Mutating a minibinder against a staphylococcal SMI1/KNR4 family protein

The target, a Staphylococcus SMI1/KNR4 family protein or one domain of it: MSRNLIDCELIKNKDQYYIVYILQHPTNETIYYLGGLDSDNTKLEMLPNDLKKFYQEIHNGFYFFPGKFMGLQEIKDVNVMSEYDWGVISDLDIHIDFDLHDYIIIFTTGMGGYIIVKTYNDHSNAIVWFDDDEPIYDENIWDILDEWLYLGFTE

The starting binder, 64 residues long: MTLFEAIREFIRRYRDSGEDVRGRVRAYYEDGLVYVVFTNVGDDSPSIVVVPPRIYFREFFLEL

The site combined target strands bearing Leu5, Asp7, Leu10, Tyr17, Ile19, Tyr21 and Phe62 with helices bearing Phe54, Ile58, Trp142 and Asp146. The binder met it with two helices, strands and connecting loops. All structures and binding outcomes here came from a model, not from measurement. Each round mutated the incumbent, the best binder so far, and was compared with it.

Round 1, Arg8Tyr/Phe10Met, was predicted to bind far worse. In the first helix, Tyr8 still lay against target Glu57 and Ile58 but lacked the charge for arginine's salt bridge to Glu57. Met10 lost the ring's contacts with target Leu10 and Ile19. Either loss could have mattered.

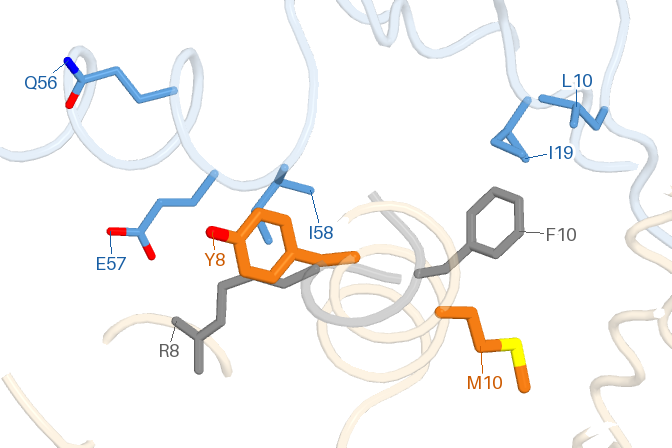
Arg8Tyr/Phe10Met near target Leu10, Ile19, Glu57 and Ile58, with old side chains gray, new ones orange and target residues blue. In every panel, a dashed line is a polar contact in that particular model; the text follows the consensus of the predictions, so the two can differ.

Round 2, Phe4Tyr/Arg58Leu, underperformed severely in silico, with no reliable placement on the target. Phe4 had rested against target Phe54, Ile58 and Phe62, a greasy patch where a hydroxyl might be unwelcome. Leucine also removed the second helix's salt bridge to target Asp143.

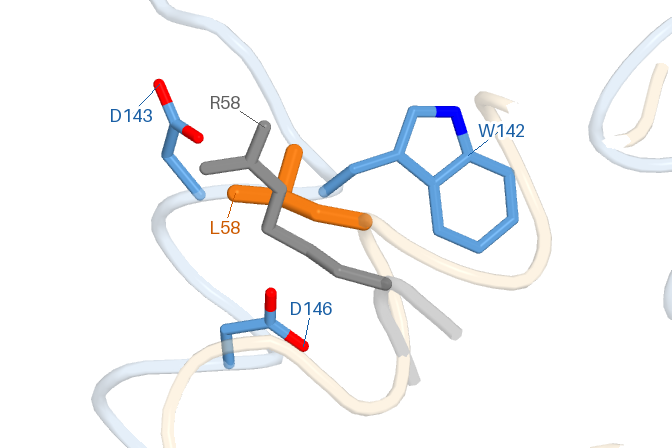
Arg58Leu with target Trp142, Asp143 and Asp146.

With Ile7Asn/Ile11Phe/Pro53Thr in round 3, computed binding fell sharply and the arrangement became uncertain. Ile7 had touched target Ile19, Ile11 had touched target Leu37 and Ile58, and the loop residue Pro53 had hydrogen-bonded through its backbone to target Leu5. Added polarity, extra bulk or a looser loop could each have been responsible.

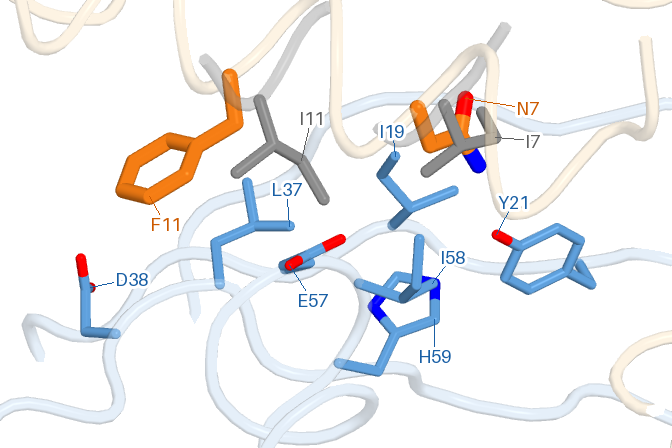
Ile11Phe and Ile7Asn, laid onto the earlier design's pose, near target Ile19, Leu37 and Ile58.

Round 4, Tyr14Phe/Tyr56Ser/Phe61Tyr, came out ahead in the prediction and became the incumbent. Phe14, in the first helix, kept target Tyr17 and Leu37 and added Leu10, neighbors suited to a nonpolar ring. In the loop, Ser56 hydrogen-bonded to target Asp146, which tyrosine had only grazed. Tyr61 retained target Asp50 and Trp142 but left Phe54. No single mutation could be credited.

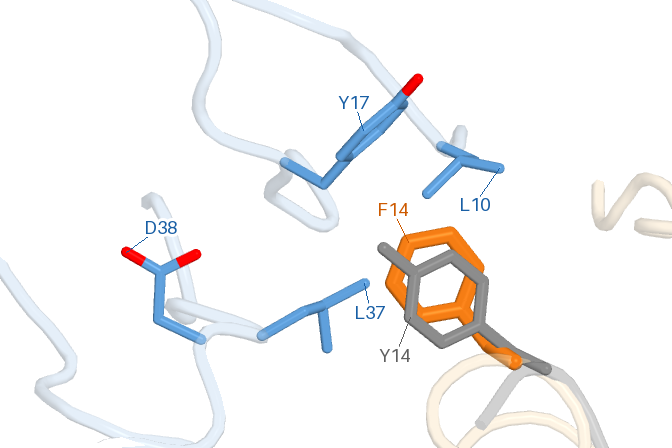
Tyr14Phe with target Leu10, Tyr17 and Leu37.

Round 5, Phe14Trp/Arg26His/Pro53Gln, was predicted to destabilize the complex greatly. The larger Trp14 lost target Leu10, and His26, shorter and mostly uncharged, gave up the first strand's salt bridge to target Asp7. Gln53 preserved the backbone bond to target Leu5, so the contacts pointed more toward the other two mutations.

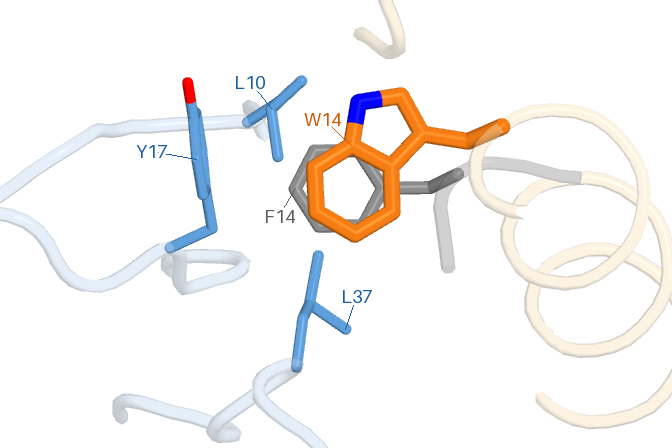
Phe14Trp with target Leu10, Tyr17 and Leu37.

Pro53Ser/Phe57Thr, in round 6, fell far behind in the prediction and could not be placed dependably. Phe57, in the second helix, had nestled among target Phe54, Phe62, Trp142, Leu145 and Leu149. A small, polar threonine probably left that hydrophobic pocket unfilled, although losing proline's rigidity may have contributed.

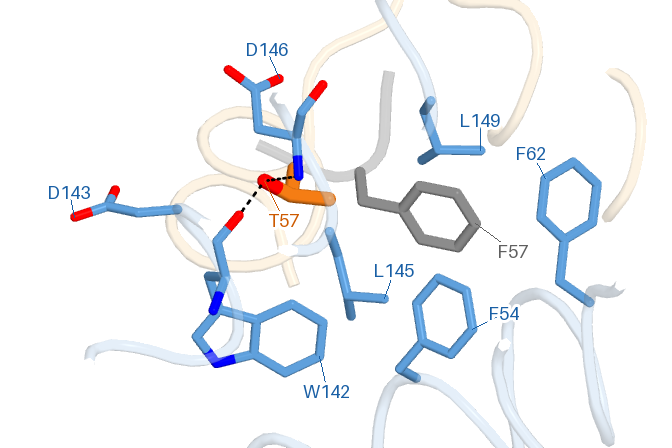
Phe57Thr amid target Phe54, Phe62, Trp142, Leu145 and Leu149.

In round 7, Ile55Gln/Tyr61Phe was predicted to bind much worse, and the binder shifted. The loop's Ile55 had covered target Tyr21, Leu23 and Phe62, whereas glutamine only brushed Leu151 and Gly152. Phe61 traded target Asp50 and Trp142 for Phe54. Since the starting binder had accommodated Phe61, the polar Gln55 was the likelier cause.

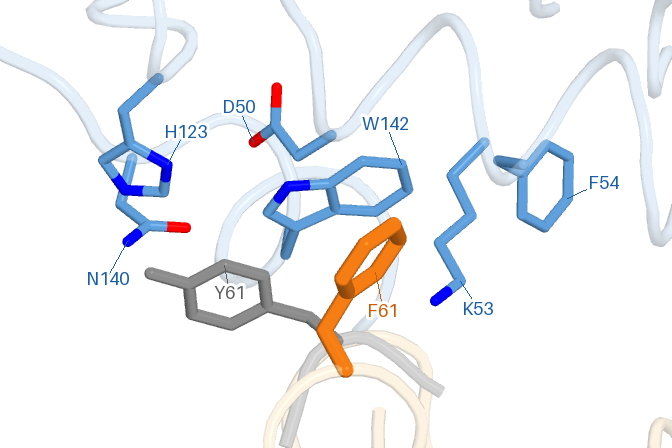
Tyr61Phe near target Asp50, Phe54 and Trp142.

Computed binding dropped steeply for round 8, Phe14Met/Ile55Leu/Ser56Gly. The binder moved, carrying Met14 away from target Leu10, Tyr17 and Leu37 to Asp50 and Trp142. Neither loop substitution held a lasting contact, and the hydrogen bond to target Asp146 disappeared. The rearrangement obscured each mutation's part.

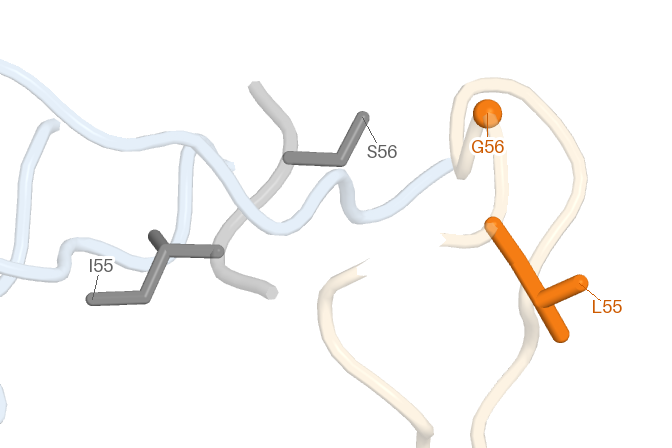
Ile55Leu and Ser56Gly, with the old binder laid onto the new pose and no target residue close enough to draw.

Round 9, Arg15Leu/Tyr29Arg/Pro46Arg, also underperformed by a wide margin in silico. Arg15 had hydrogen-bonded to the backbone of target Leu37 and Gln56, which leucine's side chain cannot do. Arg29 stayed against target Asn4 and Ile6 but lost tyrosine's hydrogen bond to Asn4. Loop position 46 had no stable partner either way, so lost hydrogen bonds were a plausible explanation.

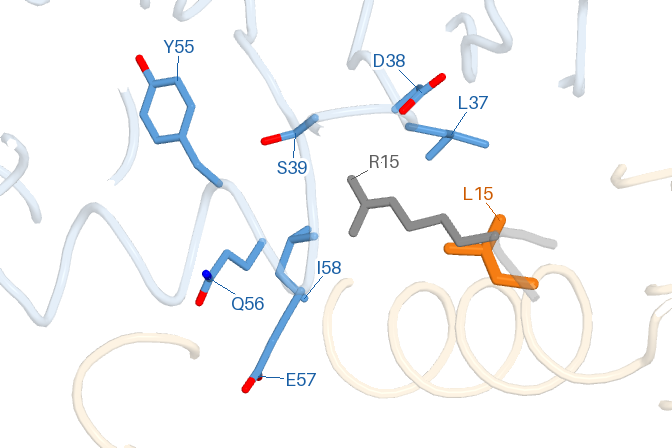
Arg15Leu near target Leu37 and Gln56.

Pro53Thr/Tyr61Leu was predicted to bind far worse in round 10, yielding no trustworthy complex. Leucine removed the aromatic ring beside target Asp50 and Trp142, while threonine may have loosened the loop at target Asn4 and Leu5. Every replacement of Pro53 had accompanied a large predicted loss, but always alongside other mutations.

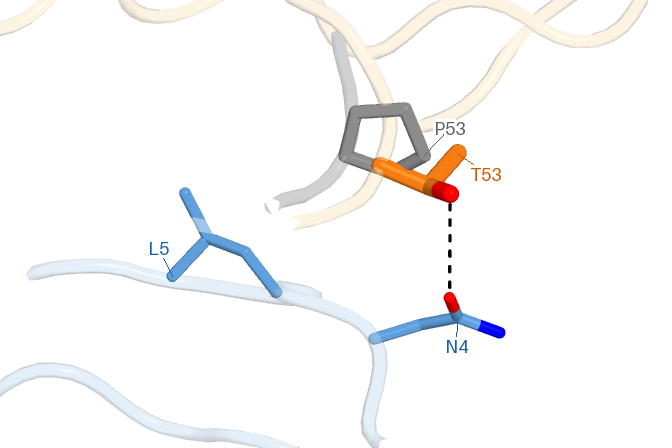
Pro53Thr with target Asn4 and Leu5.

Round 11, Phe57His/Phe60Tyr, came out far behind in the prediction, again without a dependable position. Both mutations kept a ring but added polarity: histidine in the hydrophobic pocket, and a hydroxyl where Phe60 had met target Phe54, Ile58 and Trp142. Aromatic character alone was apparently insufficient.

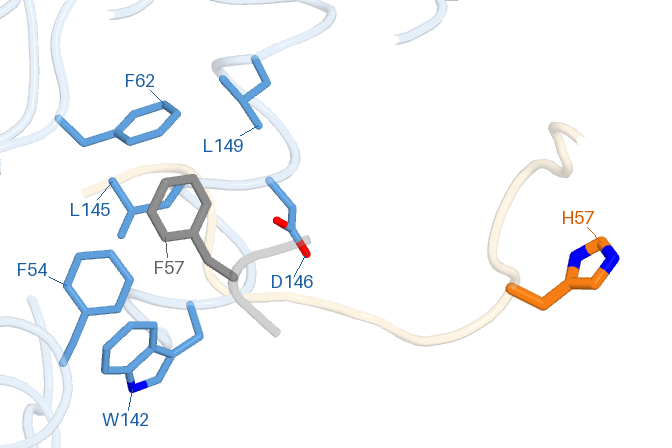
Phe57His, laid onto the earlier design's pose, amid target Phe54, Phe62, Trp142 and Leu149.

Round 12, Glu19Asn/Tyr35Arg, outperformed the incumbent in silico and replaced it. The loop's Asn19 still touched target Tyr17 but lost glutamate's hydrogen bond to it and the salt bridge to target Lys12. Position 35, in the second strand, had no persistent target contact before or after. Although binder Val21 gained contact with target Tyr17, the contacts did not readily explain the improvement.

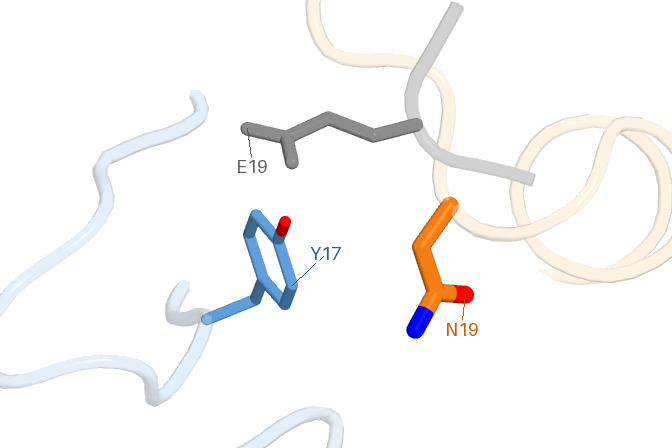
Glu19Asn beside target Tyr17, with the old binder laid onto the new pose.

Computed binding went down with Ile11Val/Ile55Leu in round 13. The shorter Val11 kept target Leu37 but no longer reached Ile58. Leu55 kept target Tyr21 and Leu23 but lost Phe62 and Leu149. Both remained hydrophobic, suggesting that reach or branching mattered too.

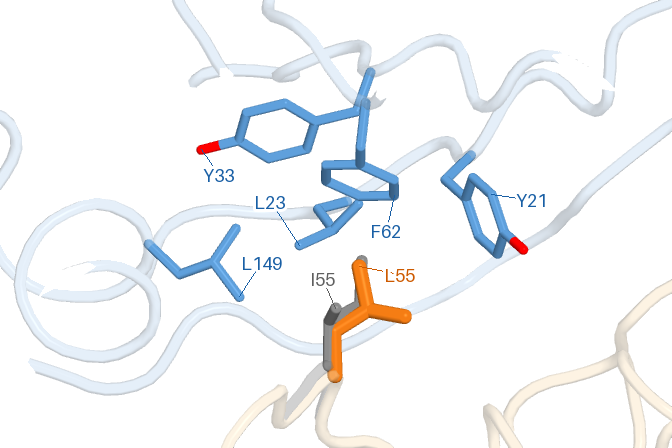
Ile55Leu near target Tyr21, Leu23, Phe62 and Leu149.

Round 14, Asn19Glu/Val49Leu/Ile55Leu, was predicted to destabilize the complex substantially. Leu55 again missed target Phe62 and Leu149. The restored Glu19 did not recover its old bonds and lost touch with target Tyr17. Position 49, in the third strand, stayed off the interface, so any effect there was presumably indirect.

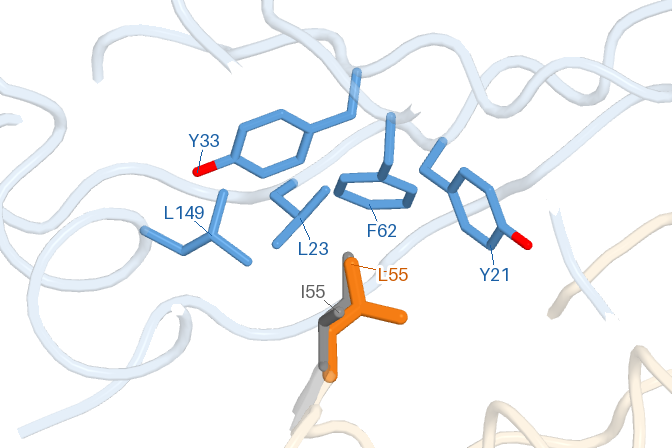
Ile55Leu beside target Tyr21, Leu23, Phe62 and Leu149.

Ile11Val/Arg54Glu left computed binding about level in round 15, and the incumbent stayed. Val11 only skimmed target Leu37, Glu57 and Ile58, while loop position 54, previously without a steady partner, met target Ser2. Unless Glu54 compensated, valine was tolerable, implicating Leu55 in round 13.

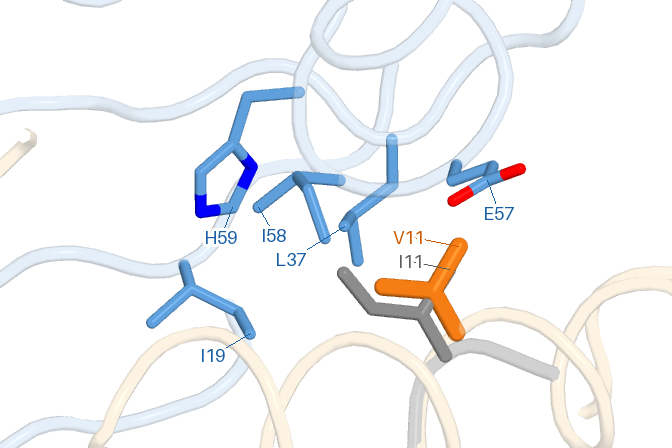
Ile11Val near target Leu37, Glu57 and Ile58.

Round 16, Asn19Met/Arg58Lys, roughly tied in the prediction and was not carried forward. Met19 lay against target Tyr17 as asparagine had. Lys58 preserved the salt bridge to target Asp143 and the backbone hydrogen bond to Asp146, and also touched Trp142. Either positive side chain seemed to serve.

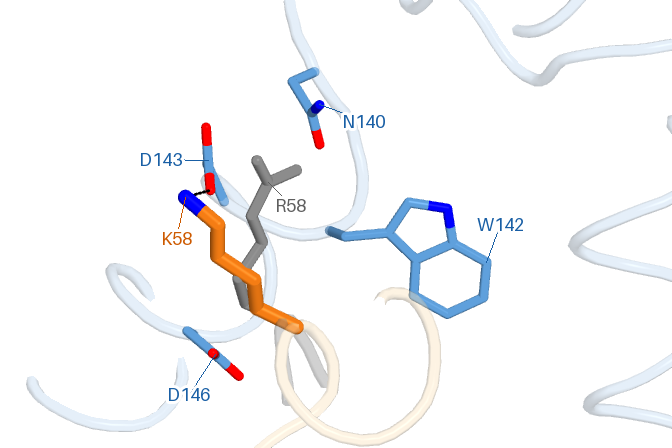
Arg58Lys with target Trp142, Asp143 and Asp146.

Round 17, Phe10Met/Phe57Met, was predicted to bind much worse. Met10 kept target Ile19 but lost Leu10, and Met57 remained in its pocket but lost target Phe62. Flexible methionine probably filled these sites less fully than a flat ring, though the two effects were not separated.

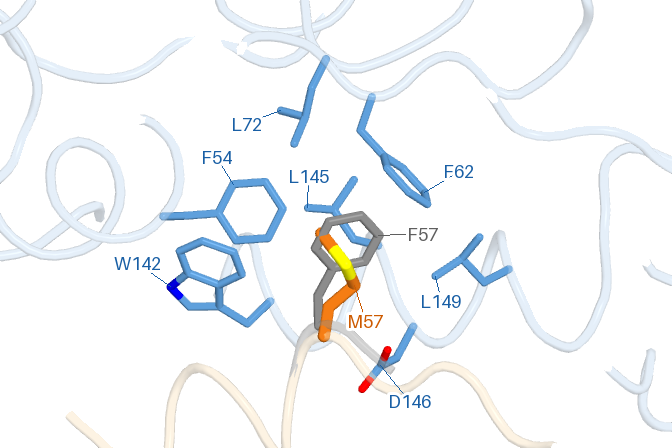
Phe57Met amid target Phe54, Phe62, Trp142, Leu145 and Leu149.

The best design was the round 12 incumbent, carrying Tyr14Phe/Glu19Asn/Tyr35Arg/Tyr56Ser/Phe61Tyr. It had a confidently modelled interface and was predicted to bind far better than the start.

Its sequence: MTLFEAIREFIRRFRDSGNDVRGRVRAYYEDGLVRVVFTNVGDDSPSIVVVPPRISFREFYLEL

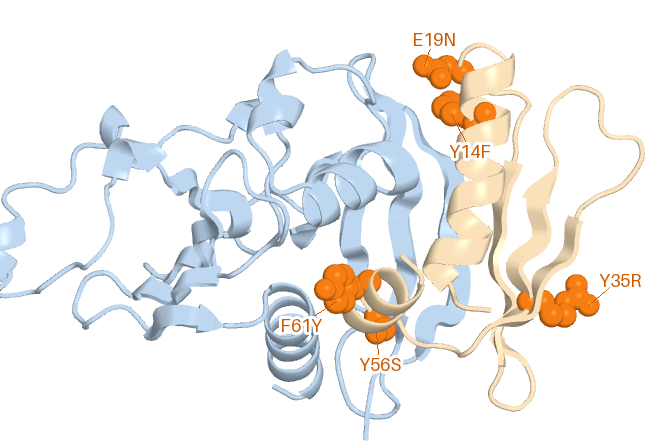
The final complex, with the target pale blue, the binder pale orange and side chains differing from the start as orange spheres.

Because mutations came in groups, the preferences of individual positions remained inferences. The predictions favored a hydrophobic core of binder Phe4, Phe57 and Phe60 around target Phe54, with Ile55 reaching target Phe62 and Leu149. They favored phenylalanine at binder positions 10 and 14 beside target Leu10, aliphatic residues at 7 and 11, a ring at 61 against target Trp142, and Pro53 beside target Leu5.

Around that core, they favored positive charges at binder positions 8, 26 and 58, facing target Glu57, Asp7 and Asp143, together with hydrogen bonds from Arg15, Tyr29 and Ser56. Position 19 accepted asparagine or methionine. The changes to avoid, by these predictions, were polar groups in the hydrophobic core, methionine in place of its rings, leucine at 55, and loss of the charged partners for those target acids.